Designing a minibinder against gamma-BHC dehydrochlorinase

The surface that this binder covered was a patchwork of helix, strand and loop, rich in arginines, with aromatic and aliphatic side chains among them. It belonged to gamma-BHC dehydrochlorinase from Burkholderiales, possibly a single domain of the protein.

The target sequence was: MNFDTATQQRLLRMLDERDIHEVLTRYCRGVDRCDTDLIASCYHEDAVDDHGTWNAYGRDAAATIVERVRPGPDTAMHFLGNVRIEVESDAAFAESYILAYRSFQRAGRAYTRVRALRFVDRFTRRQGQWRIAERVVADDWNRVDEVVEAMREADQFRHGSKDRDDPVYAIRRGRLAREPGRGA

The 91-residue minibinder started as: GSTKYSDAEVEELFKAFPEFKEAFEKTMSILNNSKPSDGYAYIRADKLLVKMVEIKEGLKDPGLKAVAQSVLEEAVEVLAEFEDKMAALEV

Predicted structure:
């Protein structure tokens, strides 16, 4: 391929940015599906993760997060928004906006928490793979709201789950979609 | 924090309704002795709180019901604090 040097460098940077973004979305999937190995795979072995109230090597945090998230019938949802990535050779810096949603019960009433935060990350590329080398969680705001009423027909939807029963896995095992109605 | 009712009033409630006392004490024990990473502790404690709500709503004496509500609110606050710590761990 005979792109000029500036264009070749832009293309390579785009590939790096895409690979880093994949790590960020993989992390979100890992938490939301309680997949400890998937979470751990986002970090280099020596990565440091500073959540503020606790600090750990990043791979050690995965089991703690999953132990907290897995119990109960509700789903977890980490929504990844704005992402800025600055790649510099085999190092990169990323700022990622997250809205983290959880549902829970308290004394017979339903609640939703949203945590708005940013992952402030240093990534390094080692042996051809981008992973988190350092993560700092920057807390921006959060809120707990009581669920006054739920959508009336909610039980007719397919619901997310914190395990491999989630539709994201089921669709790969065969047809999941229901046939359109007949004779209506 | 501060209690709206005296220790004597709480003791009267607990003597009259030992199942309520048991649920309260177990809830507080679970929440005070469990790590915030233990999401099952939260669920067990919340089930006991629901039981306390049911007992309180069945009370006919307005005075005892008010005392039970105050005790329940204390447990709910501790459960809410536990959930807050759980939320800090999960991102």
């Amino acid at each position: 391929m005979n792109f000029d040097t500036a264009t070749q460098q832009r293309l390579l940077r785009m590939l790096d940015e895409r690979d880093i973004h994949e790590v960020l979305t993989r992390y979100c999937r890992g938490v939301d599906r309680c997949d400890t190995d998937l979470i751990a795979s986002c970090y280099h072995e020596d990565a440091v993760d500073d959540h503020g109230t606790w600090n750990a090597y990043g791979r050690d945090a995965a089991a703690t997060i999953v132990e907290r998230v897995r119990p109960g019938p509700d789903t977890a949802m980490h929504f990844l928004g704005n992402v800025r990535i600055e790649v510099e050779s085999d190092a990169a810096f990323a700022e990622s906006y997250i809205l983290a949603y959880r549902s829970f019960q308290r004394a017979g009433r339903a609640y939703t928490r949203v945590r708005a935060l940013r992952f402030v990350d240093r990534f390094t590329r080692r042996q051809g793979q981008w992973r988190i080398a350092e993560r700092v969680v920057a807390d921006d705001w959060n809120r707990v709201d009581e669920v006054v009423e739920a959508m009336r027909e909610a039980d007719q939807f397919r619901h997310g789950s914190k395990d491999r029963d989630d539709p994201v896995y089921a669709i790969r095992r065969g047809r999941l979609a229901r046939e359109p109605g007949r004779g209506a | 924090g501060s209690t709206k009712y005296s220790d004597a009033e709480v003791e009267e409630l607990f003597k009259a309704f030992p199942e309520f006392k048991e649920a309260f004490e177990k809830t507080m024990s679970i929440l005070n002795n469990s790590k915030p990473s233990d999401g099952y502790a939260y669920i067990r404690a919340d089930k006991l709180l629901v039981k306390m709500v049911e007992i309180k709503e069945g009370l006919k004496d307005p005075g005892l019901k008010a005392v039970a509500q105050s005790v329940l609110e204390e447990a709910v606050e501790v459960l809410a604090e536990f959930e807050d710590k759980m939320a800090a761990l999960e991102v």

In the starting model, the binder's third helix ran past target P71 and Q105 to A107. Its fourth helix and C-terminus reached from target R106 toward W54, R68 and L117. All structures and binding effects here were calculated, and only experiments could confirm them. A script chose the mutations, all in the binder, and each mutant was built from and compared with the parent sequence, meaning the best design up to that point.

1. The first mutant was E83Q/L89I, in the fourth helix. Binder E83 had rested on target F104 and formed a salt bridge with R113, while binder L89 lay against target W54. Predicted affinity was higher, and this became the parent sequence. Q83 kept the contact with F104 and hydrogen-bonded to target R106, and I89 reached target T64, I65 and R68 as well as W54. The branched isoleucine may have fitted this patch more fully, but the two mutations could not be credited separately.

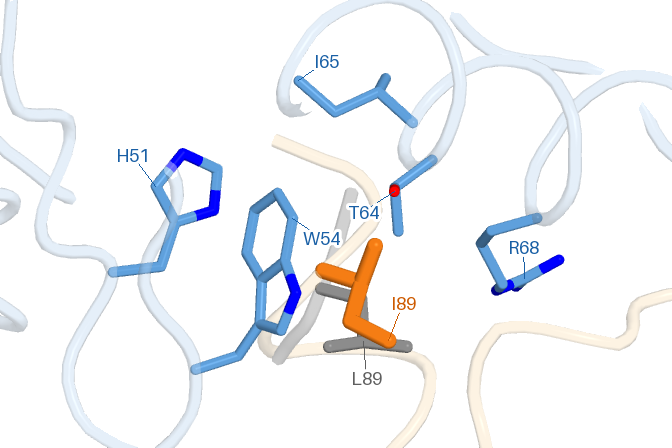
Binder L89I beside target W54, T64, I65 and R68, with the old side chain in gray, the new one in orange and target residues in blue. Dashes in these pictures mark polar contacts in a single prediction; some don't hold up in repeat predictions, and the text doesn't count them.

2. M86R/I89L came next. Binder M86 had leaned on target R68 and bonded to it through the backbone, and I89 had occupied the patch around target W54. Predicted affinity fell far below that of the parent sequence, which was kept. R86 hydrogen-bonded to the backbone of R68, while L89 made backbone bonds to W54 and R68 but no longer packed against W54, T64 or I65. Poorer packing, or a positive charge beside a target arginine, could have been responsible.

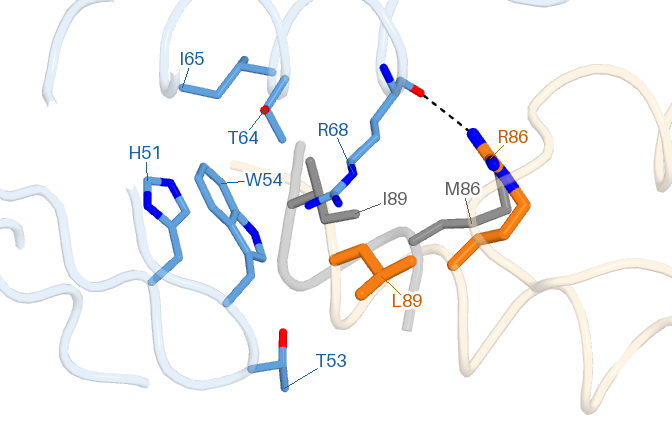
Binder I89L and M86R near target W54, T64, I65 and R68.

3. In the third helix, Y40F/L49M changed binder residues that touched target P71 and A107, respectively. Predicted affinity was about the same, so the parent sequence stayed. F40 and M49 each kept the original partner. Apparently the tyrosine hydroxyl mattered little, and methionine could stand in for leucine.

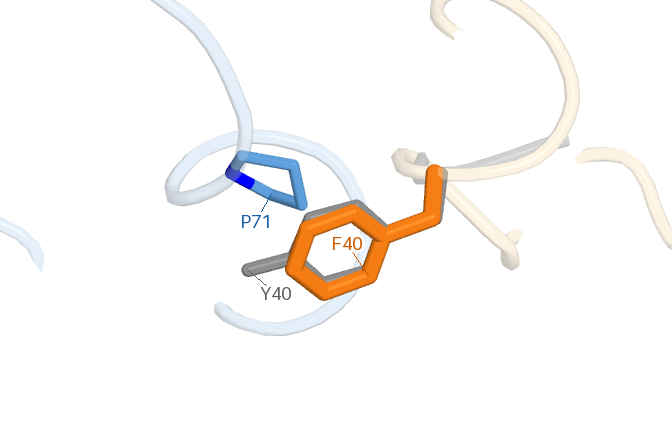
Binder Y40F next to target P71.

4. Y40D/Y42M replaced the binder tyrosine on target P71 and another that hydrogen-bonded to the backbone of target Q105. The mutations left predicted affinity essentially unchanged and were not carried forward. D40 still rested on P71, whereas M42 only grazed target R68. Neither ring seemed essential, although binder Q83 gained a bond to the Q105 backbone that may have offset the loss.

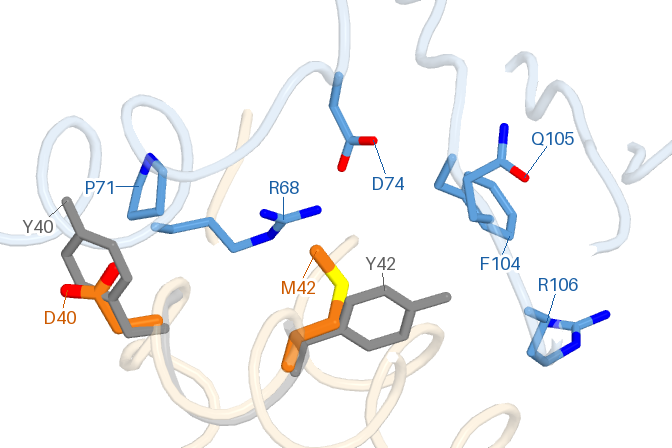
Binder Y42M and Y40D near target R68, P71 and Q105.

5. G39D put a side chain on a binder glycine in the third helix that had only brushed target E67, R68 and P71. The mutant had much lower predicted affinity and was dropped. It could not be placed reliably on the target, so there were no new contacts to read. There may have been too little room for a side chain, and a carboxylate could also have been repelled by E67.

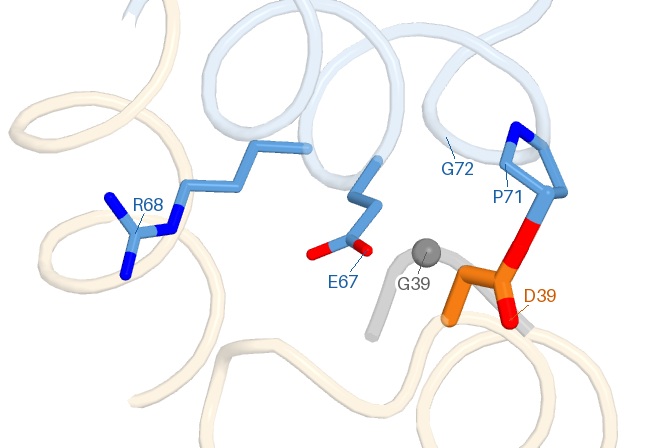
Binder G39D beside target E67, R68, P71 and G72.

6. V91K altered the binder's last residue, which had nestled against target L117 and V137 while its backbone bonded to target Y27 and H78. Predicted affinity dropped sharply, and the parent sequence was retained. Here too the binding arrangement was uncertain. A long, charged lysine was probably a poor match for a nonpolar recess that had held a compact valine.

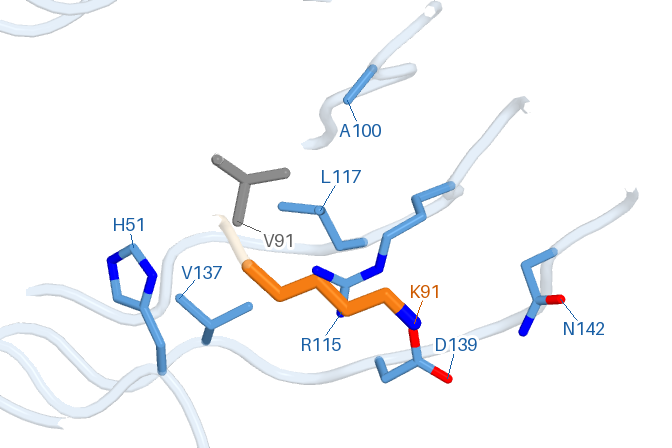
Binder V91K, overlaid on the parent's pose, near target R115, L117 and V137.

7. Y42E changed only the binder tyrosine that bonded to the backbone of target Q105. This gave higher predicted affinity and a new parent sequence. E42 formed a salt bridge with target R68, and binder V76 and A80 regained contact with target R106. Since methionine here had made little difference in mutant 4, the gain probably came from adding the negative charge rather than from removing the ring.

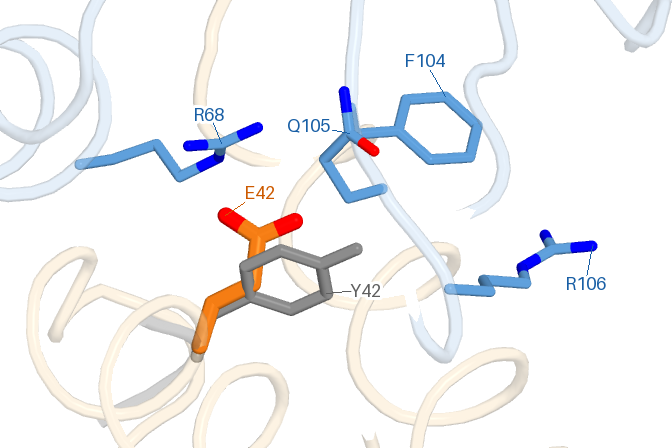
Binder Y42E with target R68, F104, Q105 and R106.

8. G39V/I43Y enlarged the binder glycine near target E67, R68 and P71, along with an isoleucine that sat on target P71 and G72. Predicted affinity was far lower, and neither mutation was kept. V39 pressed against R68 and P71, but Y43 found no lasting partner. Binder S37 lost its backbone bond to R68, and E42 lost its salt bridge. Extra bulk at either position may have shifted the third helix out of place.

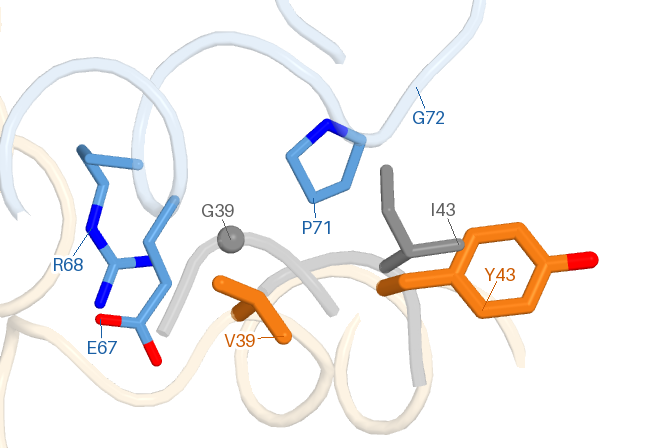
Binder G39V and I43Y facing target E67, R68, P71 and G72.

9. Q83Y replaced the binder glutamine that lay on target F104 and hydrogen-bonded to R106 and the backbone of Q105. A large fall in predicted affinity followed, leaving the parent sequence in place. The model gave no dependable arrangement for this complex. A rigid ring probably could not fit where the flexible amide had, or reproduce its hydrogen bonds.

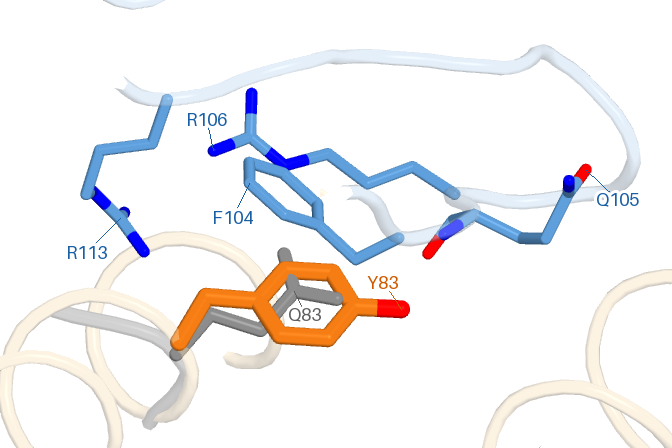
Binder Q83Y, overlaid on the parent's pose, beside target F104, Q105, R106 and R113.

10. T27A/Y40E paired a mutation in the binder's second helix, where T27 had no steady contact with the target, with another at the tyrosine on target P71. Predicted affinity was higher, and both passed into the parent sequence. A27 remained away from the interface, E40 still rested on P71, and binder G39 gained a backbone-to-backbone hydrogen bond with target E67. The contacts did not clearly explain the gain. Alanine might have steadied its helix, or glutamate might have suited the positive surface, but neither was tested alone.

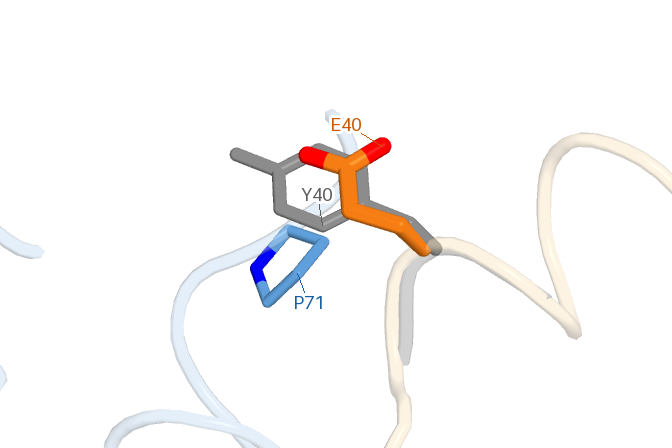
Binder Y40E against target P71.

11. E42R reversed the charge of the binder residue that formed a salt bridge with target R68. The result was much lower predicted affinity, so glutamate stayed. R42 did pair with target D74, but it also sat close to the positive charges of target R68 and R102. Repulsion probably outweighed the new salt bridge, which fitted the pattern at this position: acid favored, neutral residues tolerated, arginine disfavored.

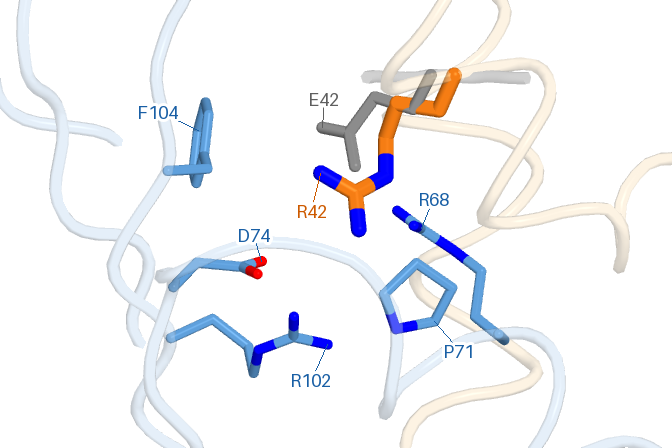
Binder E42R among target R68, D74 and R102.

12. In S37Y/L79S, the first mutation replaced a binder loop serine that hydrogen-bonded to target E67 and, backbone to backbone, to R68. The second replaced a fourth-helix leucine lying on target R106. Predicted affinity was lower, and the parent sequence did not change. Y37 leaned on E67 and R68 without those bonds, S79 hardly reached R106, and the salt bridge from binder E42 disappeared. Either the lost bonds or the lost packing could have accounted for the decline.

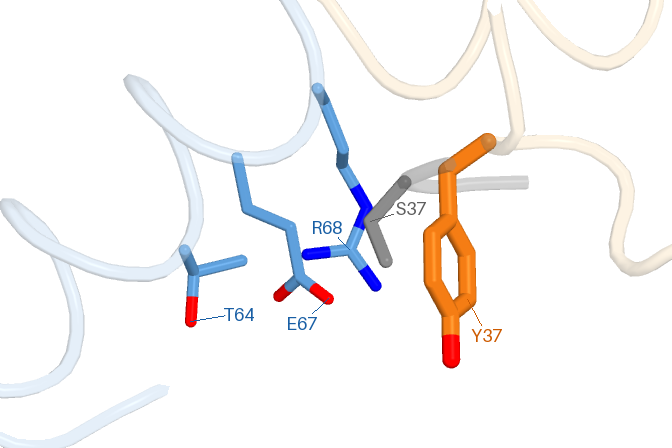
Binder S37Y near target T64, E67 and R68.

13. D46F/A80G changed two binder residues that met target R106 from different helices. D46 had also touched target Q105 and hydrogen-bonded to the backbone of A107. Predicted affinity came out far lower, and the mutant was set aside. Its position on the target could not be established. Phenylalanine could not have made the aspartate's side-chain hydrogen bond, and glycine may have loosened the fourth helix, but their separate effects were unknown.

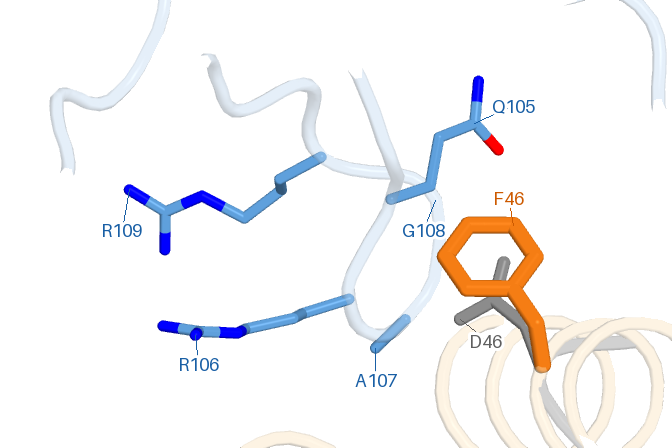
Binder D46F, overlaid on the parent's pose, beside target Q105, R106 and A107.

14. G39A/L49N added a methyl group to the binder glycine whose backbone bonded to target E67, and made the leucine on target A107 polar. With lower predicted affinity, this mutant did not replace the parent sequence. A39 touched target R68 and P71 but lost the bond to E67, as did binder S37, while N49 still met A107. The asparagine may have contributed, although every mutant with a side chain at position 39 had fared worse, suggesting that space there was tight.

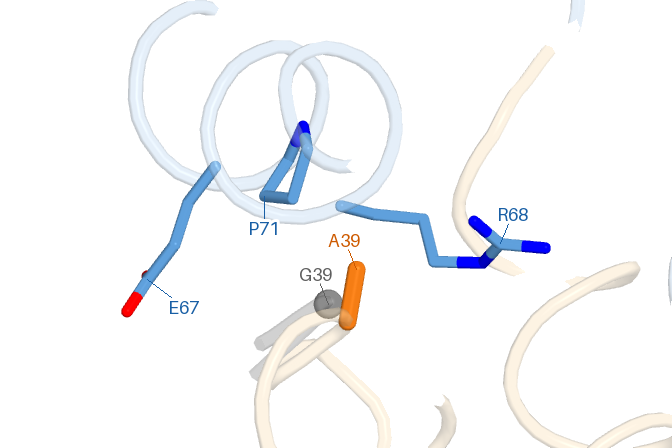
Binder G39A beside target E67, R68 and P71.

15. E90K switched the charge of a binder glutamate that formed salt bridges with target R68 and R102 and a backbone bond to target H78. Predicted affinity was far lower, and the parent sequence stood. K90 packed against target I65 and R68, with its charge close to both arginines. New backbone bonds appeared around the binder's C-terminus, but binder S37 and G39 lost their hydrogen bonds to the target. Exchanging attraction for repulsion was the likely cause.

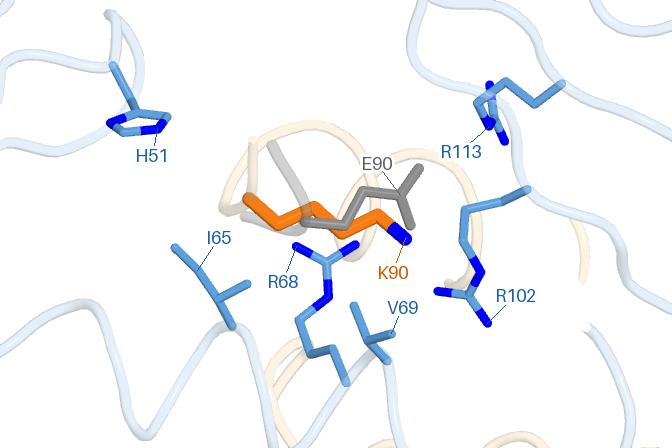
Binder E90K near target I65, R68 and R102.

The best design overall was mutant 10, carrying T27A/Y40E/Y42E/E83Q/L89I. Its predicted affinity was far higher than that of the starting design, and its interface was modelled with confidence.

Its sequence was: GSTKYSDAEVEELFKAFPEFKEAFEKAMSILNNSKPSDGEAEIRADKLLVKMVEIKEGLKDPGLKAVAQSVLEEAVEVLAEFQDKMAAIEV

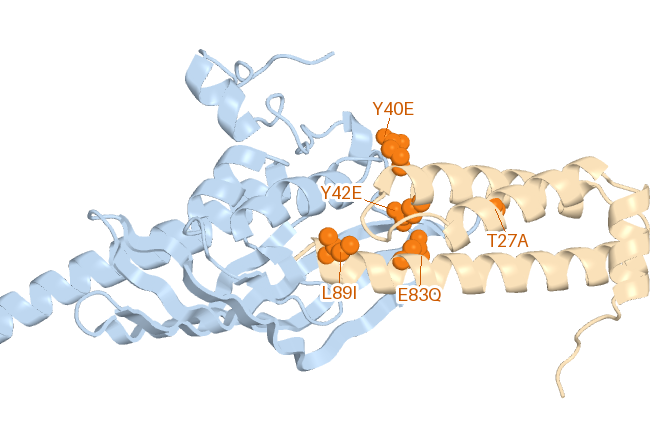
The final complex, with the target in pale blue, the binder in pale orange and side chains that differ from the start as orange spheres.

Taken together, the predictions favored acidic side chains at binder positions 42 and 90, facing target R68 and, for position 90, R102. Positive charge at either was strongly disfavored. They also favored compact nonpolar residues at the C-terminus, with isoleucine at 89 against target W54, T64 and I65, and valine rather than lysine at 91 against target L117 and V137.

Along target F104 to A107, the predictions favored glutamine over tyrosine at binder position 83. They also supported keeping binder D46, L79 and A80, though these were changed only in double mutants. Near target E67 to G72, they favored a close approach with glycine at binder position 39 and, less certainly, serine at 37 and isoleucine at 43, so added bulk there was best avoided. Binder position 40 was the most forgiving, resting on target P71 with either an aromatic or an acidic side chain.